The starting design was a nanobody set against a largely helical face of the RNase III domain of Ribonuclease 3 from Lactococcus lactis subsp. lactis.

Target sequence: QKKLKNDYGLVFNDEDLLKTAFTHSSFTNEERLPKIANNERLEFLGDVALSLVISDYLYRTYPEKLEGELSKMRSSIVRTESLANFSRSCGFGEFLRLGHGEEKMGGRDRETTLENLFEAFLGALFIDQG

Starting binder: QWQLVESGGGLVQAGGSLRLSCTASGFTFPILSMGWYRQTAGNEREWVALIGYSGSAVYADSVKGRFTISRDNAKNTVYLQMNSLKPEDTAVYYCTADLLIFGTFTIKPYWGQGTPVTVSS

In silico complex, binder last:
């Protein structure tokens, strides 16, 4: 949490929620933790939360544009490559908890893993910041 | 300090070309998209183009086919290649960056200072 406060002025109210967002399924499998403790449910929520925030912004910013163009603009923003690079630029990958096998297979740098991490972080942010 | 610095504006004859660039520096929040707006005197700013990190672009109808937006992610720089310029393209062109602000979970646009483009007939 220190990095989030220093870099973004962000303090999570629920540190366990933040920990869950940074917990890959390979980690919970290897540590024999409940699957609910991995970040997949937060990713599910974060996907929709991000889409909502982007859609709201586009709707308010471009009141003359039709739904099809707004959808195209949103798609330009939320591509997998984009979200993975946001995780990289925020330095989130280093805090991700991975199983040892997944780490060796390069999971910490995989685009889909980093995309899911970013969405899971936003899911946690949505819950914690309200 | 967060900065967007535009360059490449100037005077050009109708039918000519200009290439604008805009470099983002110092930003700590994710930049979800970058783009260009333009403004003529006495009018509201008009959207021109938007580009996502991966290079997917969308354009206003008035510039489609003549303008091309691109970006160099290594340099945090976005470009607007303006071809077949018309006098009605005369405006101050503003670079924008759409930031995701974590604390409020909102998107906020950040604006450059603008670079003037004059297209003479």
């Amino acid at each position: 949490q220190k990095k989030l406060k220093n870099d973004y002025g962000l303090v999570f109210n629920d540190e366990d929620l933040l920990k869950t967002a940074f917990t890959h399924s390979s980690f919970t499998n290897e540590e024999r933790l409940p699957k609910i403790a991995n970040n997949e449910r937060l990713e599910f929520l974060g996907d929709v939360a991000l889409s909502l925030v982007i859609s709201d912004y586009l709707y308010r910013t471009y009141p003359e544009k039709l739904e099809g163009e707004l959808s195209k603009m949103r798609s330009s923003i939320v591509r997998t490559e984009s979200l993975a690079n946001f995780s990289r630029s925020c330095g989130f990958g280093e805090f991700l908890r991975l199983g040892h096998g997944e780490e060796k297979m390069g999971g910490r740098d995989r685009e889909t893993t980093l995309e899911n991490l970013f969405e899971a972080f936003l899911g946690a942010l949505f819950i914690d910041q309200g | 300090q967060w900065q967007l610095v535009e360059s490449g504006g100037g005077l050009v004859q109708a039918g000519g070309s200009l290439r604008l660039s805009c470099t983002a520096s110092g930003f700590t929040f994710p930049i979800l998209s970058m783009g260009w707006y333009r403004q003529t005197a006495g009018n509201e700013r008009e959207w021109v183009a938007l580009i996502g990190y991966s290079g997917s672009a969308v354009y206003a109808d008035s510039v489609k086919g003549r303008f091309t937006i691109s970006r160099d992610n290594a340099k945090n720089t976005v470009y607007l290649q303006m071809n077949s310029l018309k006098p009605e393209d005369t405006a101050v062109y503003y670079c924008t960056a759409d930031l995701l602000i974590f604390g409020t979970f909102t998107i906020k646009p950040y604006w450059g200072q603008g670079t003037p483009v004059t297209v003479s007939s």

Numbering is sequential along each chain, with no antibody scheme, and residues belong to the binder unless assigned to the target. In CDR3, L100, F102, F105 and I107 covered a hydrophobic surface including target V53, F118, L122 and F126, while D98 hydrogen-bonded to target Y57. CDR1 placed P30 and L32 against target F86, and CDR2 lay along target M73, S76 and R79. All structures and binding outcomes here were computed, not measured.

## Variant 1

In the predictions, S56→D with I107→V appeared to be neutral. Aspartate turned a hydrogen bond with target R79 into a salt bridge, while the shorter valine kept target Y57 but lost V53 and I54. A gain may have offset a loss. The starting design remained the current lead.

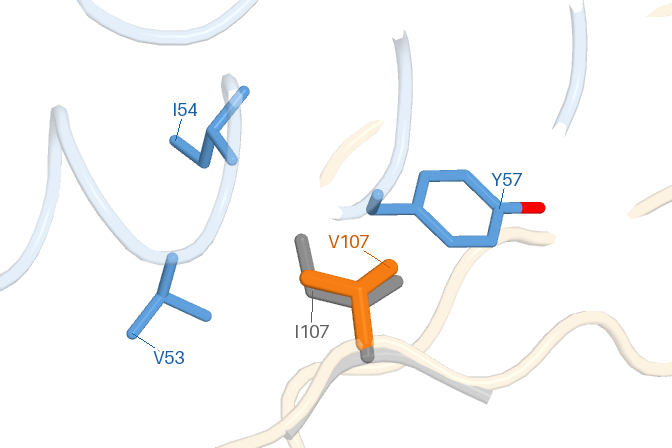
I107→V beside target V53, I54 and Y57, with the old side chain gray, the new one orange and target residues blue. Dashes in these pictures mark polar contacts in a single prediction; the text follows the consensus of the predictions, so the two can differ.

## Variant 2

Consider S54→D, D98→T and F105→L. Relative to the current lead, predicted affinity was lowered. D54 gained a salt bridge to target R79, but T98 lost the hydrogen bond to target Y57. Where F105 had spanned target A49, V53, L122, L125 and F126, leucine reached only the last. These losses probably outweighed the new charge pair.

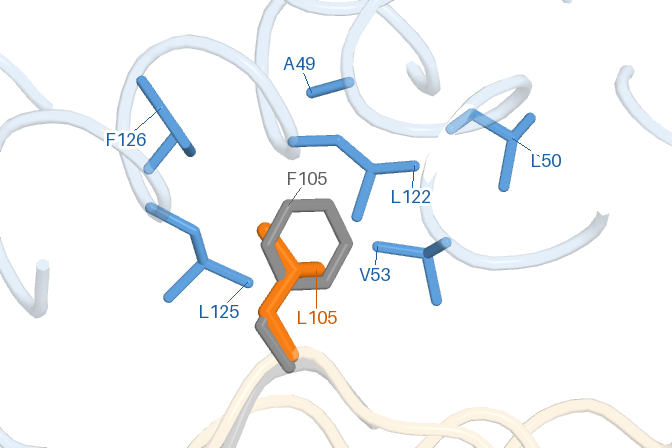
F105→L among target A49, L50, V53, L122, L125 and F126.

## Variant 3

After S33→A and I107→V, the binder was predicted to hold the target about as tightly as the current lead did. Alanine touched target I77 as serine had, and valine gave up only target V53. Both small trims seemed tolerable, but neither was kept.

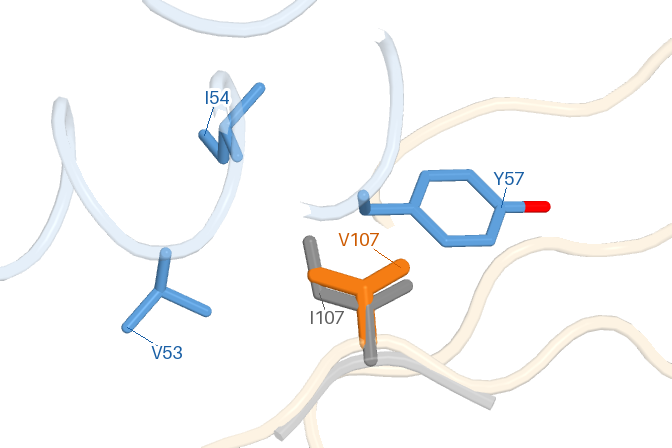
I107→V with target V53, I54 and Y57.

## Variant 4

The sequence containing F29→D, D98→F and I107→V was predicted to bind far more loosely. It could not be placed reliably on the target, so its new contacts are unknown. Since V107 had been tolerated twice, suspicion fell on the charge introduced beside target Y8 or the bulky ring replacing the hydrogen-bond partner of target Y57.

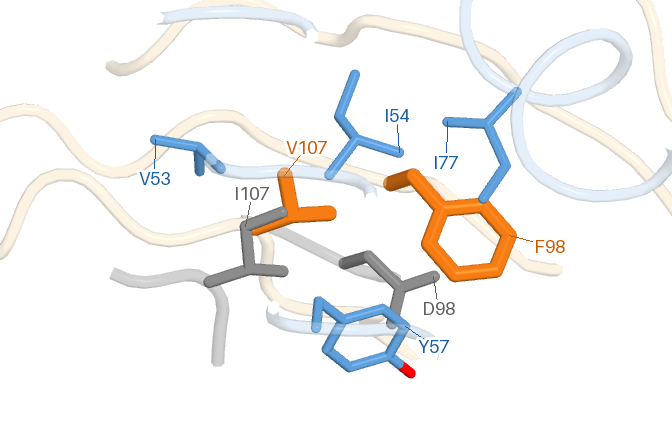
I107→V and D98→F with target V53, I54, Y57 and I77.

## Variant 5

As modelled, S56→Q, D98→I and P109→I appeared to compromise binding severely. The original residues had hydrogen-bonded to target R79 and Y57 and rested against that tyrosine. Disturbing both sites may have been too much, but no dependable binding geometry emerged to show why.

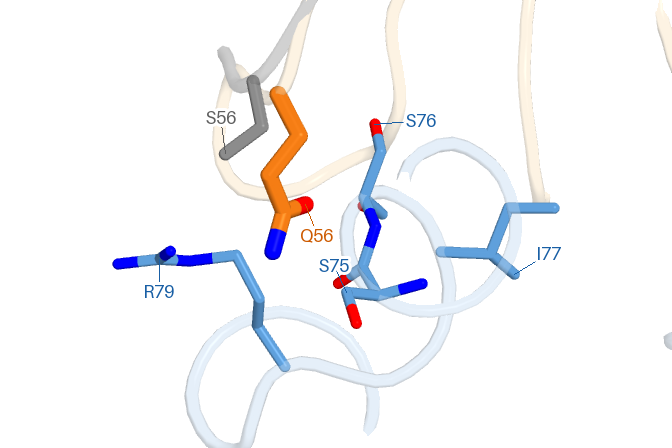
S56→Q, laid onto the earlier design's pose, near target S75, S76, I77 and R79.

## Variant 6

With F29→L and P30→Y in CDR1, computed affinity fell below that of the current lead. Leucine still touched target Y8. Proline had nestled against target F86, C90 and F118, whereas tyrosine met target F86 and S89, and nearby L100 and F102 each lost a contact. The larger ring probably fitted this hydrophobic spot poorly.

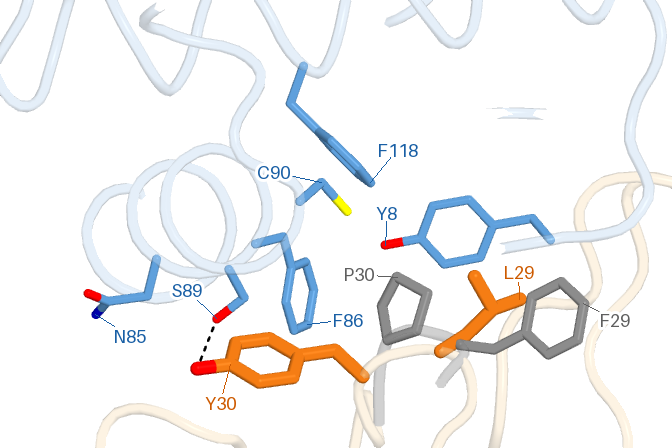
P30→Y and F29→L with target Y8, F86, S89, C90 and F118.

## Variant 7

After S56→D, V58→F and P109→Q, the binder was expected to hold the target more tightly. D56 formed a salt bridge with target R79 and a hydrogen bond with target S76. F58 kept valine's contacts with target K72 and M73 and extended to target E69 and S76. Q109 replaced proline's packing on target Y57 with a hydrogen bond. Broader packing and added polar pairing plausibly both helped, and this variant became the current lead.

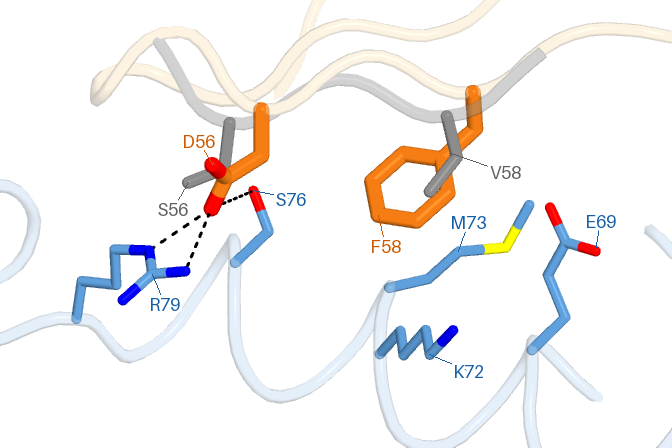
V58→F and S56→D against target E69, K72, M73, S76 and R79.

## Variant 8

The sequence containing the reversions D56→S and F58→V bound more loosely in the prediction. Serine lost the salt bridge to target R79 and the hydrogen bond to target S76, and valine covered only target K72 and M73. Because Q109 remained, the CDR2 pair evidently contributed, although its members were not separated.

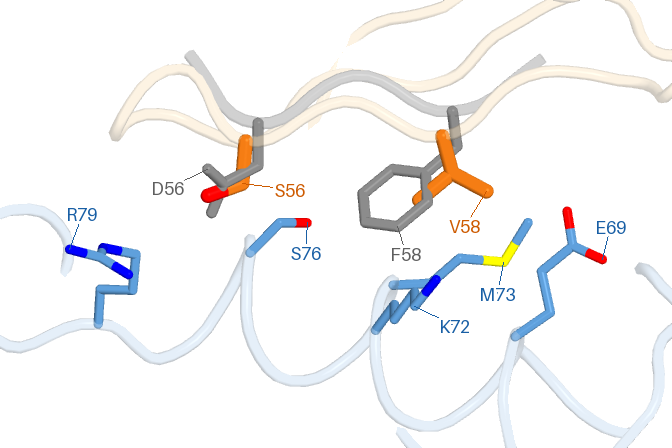
F58→V and D56→S against target E69, K72, M73, S76 and R79.

## Variant 9

By computation, D98→T with Q109→P appeared to weaken binding. Both original side chains had hydrogen-bonded to target Y57. Threonine merely rested against it and proline hardly reached it, suggesting that this tyrosine was better served by polar partners able to reach its hydroxyl.

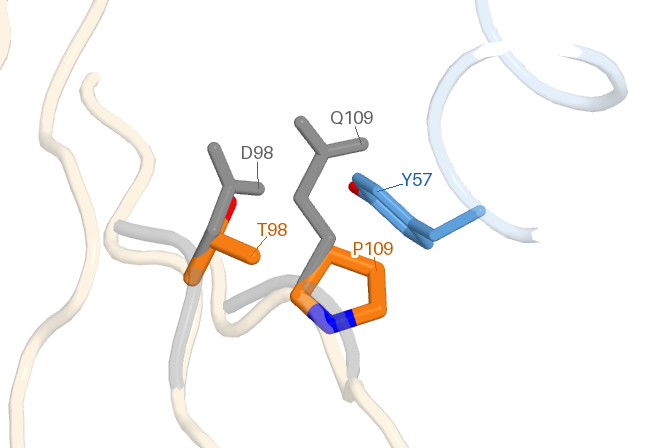
D98→T and Q109→P around target Y57.

## Variant 10

Consider F29→D, D98→L and I107→V. Predicted affinity was lower than the current lead's. D29 still touched target Y8, but leucine could not hydrogen-bond to target Y57, and valine lost target V53 and I54. P30, L50 and D56 also shed contacts, so the cost may have been spread across the interface.

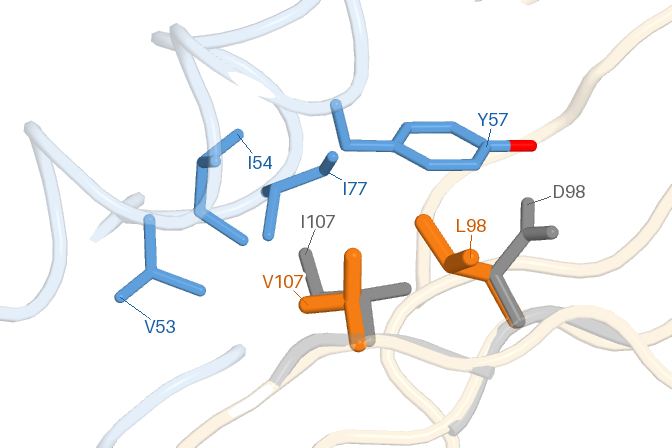
I107→V and D98→L with target V53, I54, Y57 and I77.

## Variant 11

After P30→V, I31→F and L50→M, the modelled binder held on far more loosely than the current lead. Valine kept target F86 but lost C90 and F118. Position 31 still only grazed target F86, and position 50 still met target M73. As in variant 6, replacing proline was a likely cause, perhaps because its rigid ring also shaped the loop.

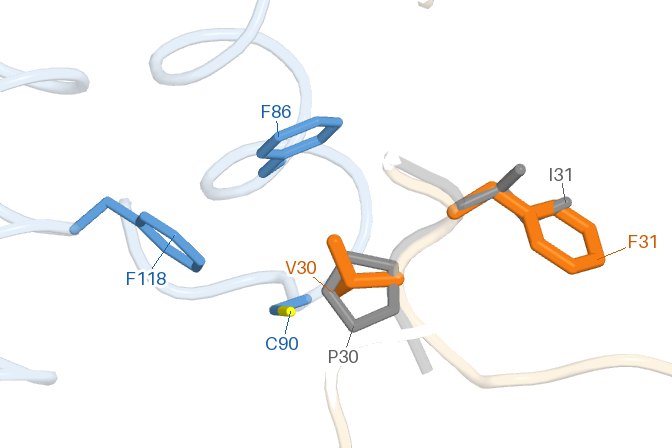
P30→V and I31→F near target F86, C90 and F118.

## Variant 12

The sequence containing F58→V and F105→L was predicted to bind more loosely. Valine withdrew from target E69 and S76, and leucine from target A49 and L122. Both replacements were hydrophobic, which suggested that the reach of an aromatic ring mattered at one or both sites.

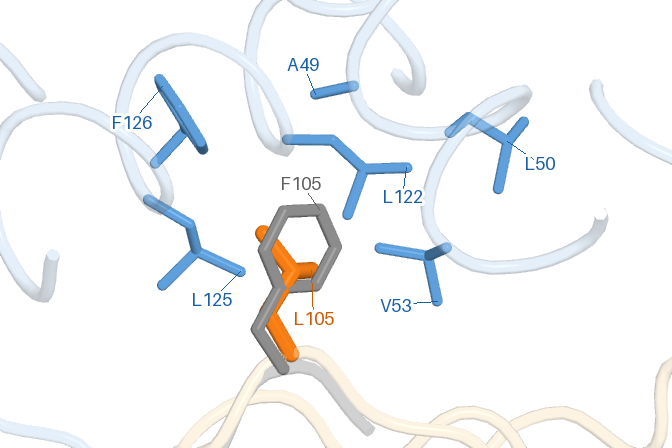
F105→L among target A49, L50, V53, L122, L125 and F126.

## Variant 13

In the predictions, S54→D with F58→V appeared to compromise binding. Aspartate exchanged a hydrogen bond to target R79 for one to target S82, but brought its negative charge close to target E81. Repulsion may have added to the cost of again shrinking the packing at position 58.

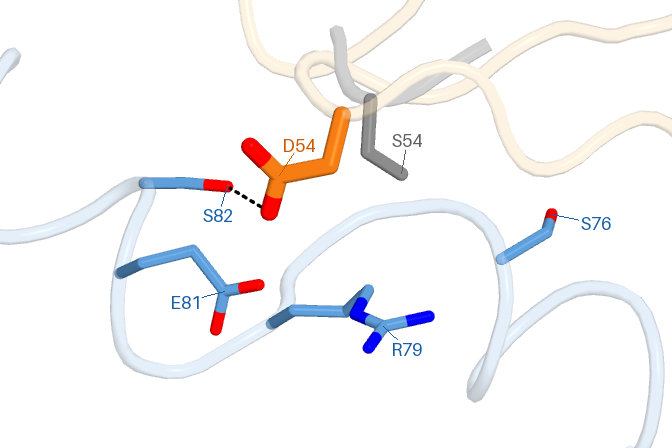
S54→D beside target S76, R79, E81 and S82.

## Variant 14

With S33→N and D98→K, expected affinity was lowered. Position 33 remained at the fringe of target I77. Lysine lost the hydrogen bond to target Y57 and made one to target Y62, apparently an inadequate trade, while D56 and Y59 each lost a hydrogen bond elsewhere.

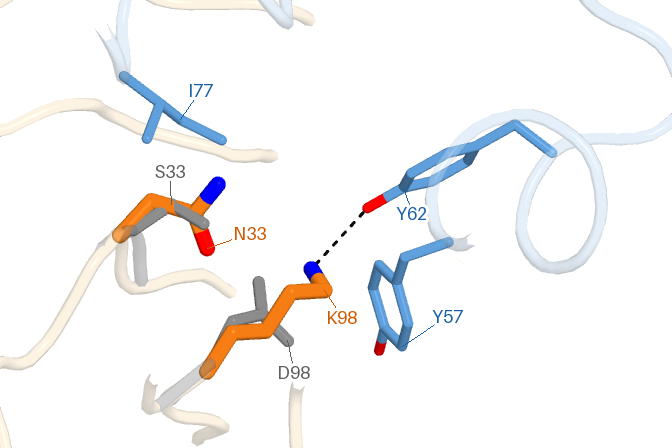
D98→K and S33→N with target Y57, Y62 and I77.

## Variant 15

After S54→A, D98→E and L99→V, the binder was predicted to hold on about as tightly as the current lead, which was retained. Alanine lost the hydrogen bond to target R79, glutamate touched target Y57 without hydrogen-bonding, and position 99 made no consistent contact either way. Those bonds therefore seemed dispensable here. Negative charge at position 98 may have mattered more, though the contacts do not show why.

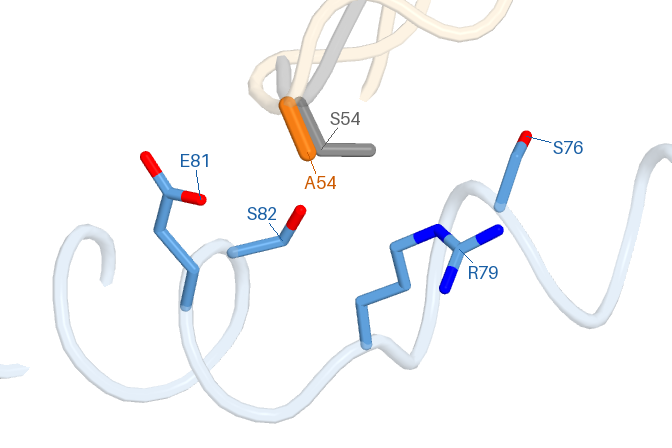
S54→A beside target S76, R79, E81 and S82.

## Variant 16

The sequence containing F29→N and G52→S was predicted to bind more tightly and became the current lead. Asparagine preserved the contact with target Y8. Glycine had scarcely reached target S76, whereas serine packed against it and formed a hydrogen bond, and S54 gained bonds to the same residue. This network plausibly outweighed contacts lost by L50 and Y53, although neither substitution was tested alone.

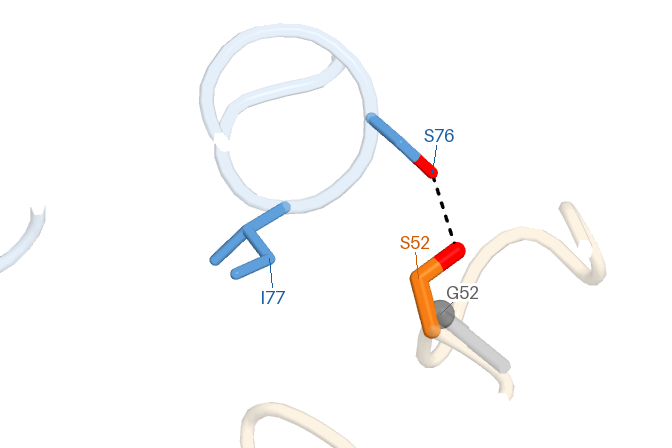
G52→S next to target S76 and I77.

## The final design and what the target favors

Variant 16 was the best design overall, with far better predicted binding than the start. It carried F29→N, G52→S, S56→D, V58→F and P109→Q.

Final binder: QWQLVESGGGLVQAGGSLRLSCTASGFTNPILSMGWYRQTAGNEREWVALISYSGDAFYADSVKGRFTISRDNAKNTVYLQMNSLKPEDTAVYYCTADLLIFGTFTIKQYWGQGTPVTVSS

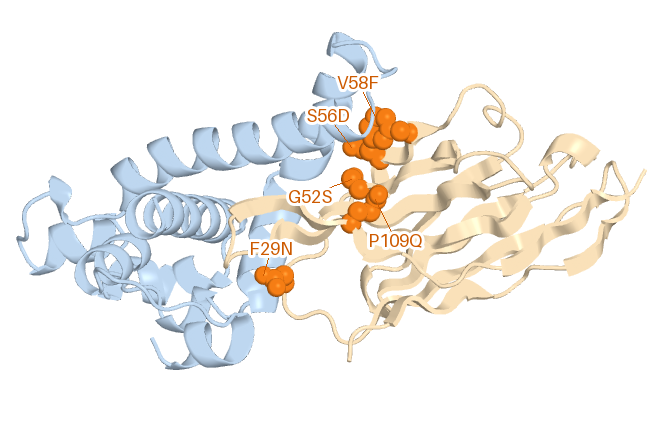
The whole final complex, with the target pale blue, the binder pale orange and side chains that differ from the start as orange spheres.

Because substitutions always came in groups, preferences at single positions are inferences. The predictions favor a hydrophobic core, with proline at binder position 30 against target F86, C90 and F118, phenylalanine at 105 across target V53, L122 and F126, and support from the unvaried L32, L100 and F102. Along target K72 to R79, they favor an aromatic ring at binder position 58, small hydrogen-bonding side chains at 52 and 54, and aspartate at 56 facing the arginine. Beside target Y57, they favor an acidic residue at binder position 98, glutamine at 109 and a branched aliphatic residue at 107.

The changes to avoid, by the same predictions, are replacing P30, shrinking F58 or F105, removing the negative charge at 98, and placing an acid at 54 near target E81.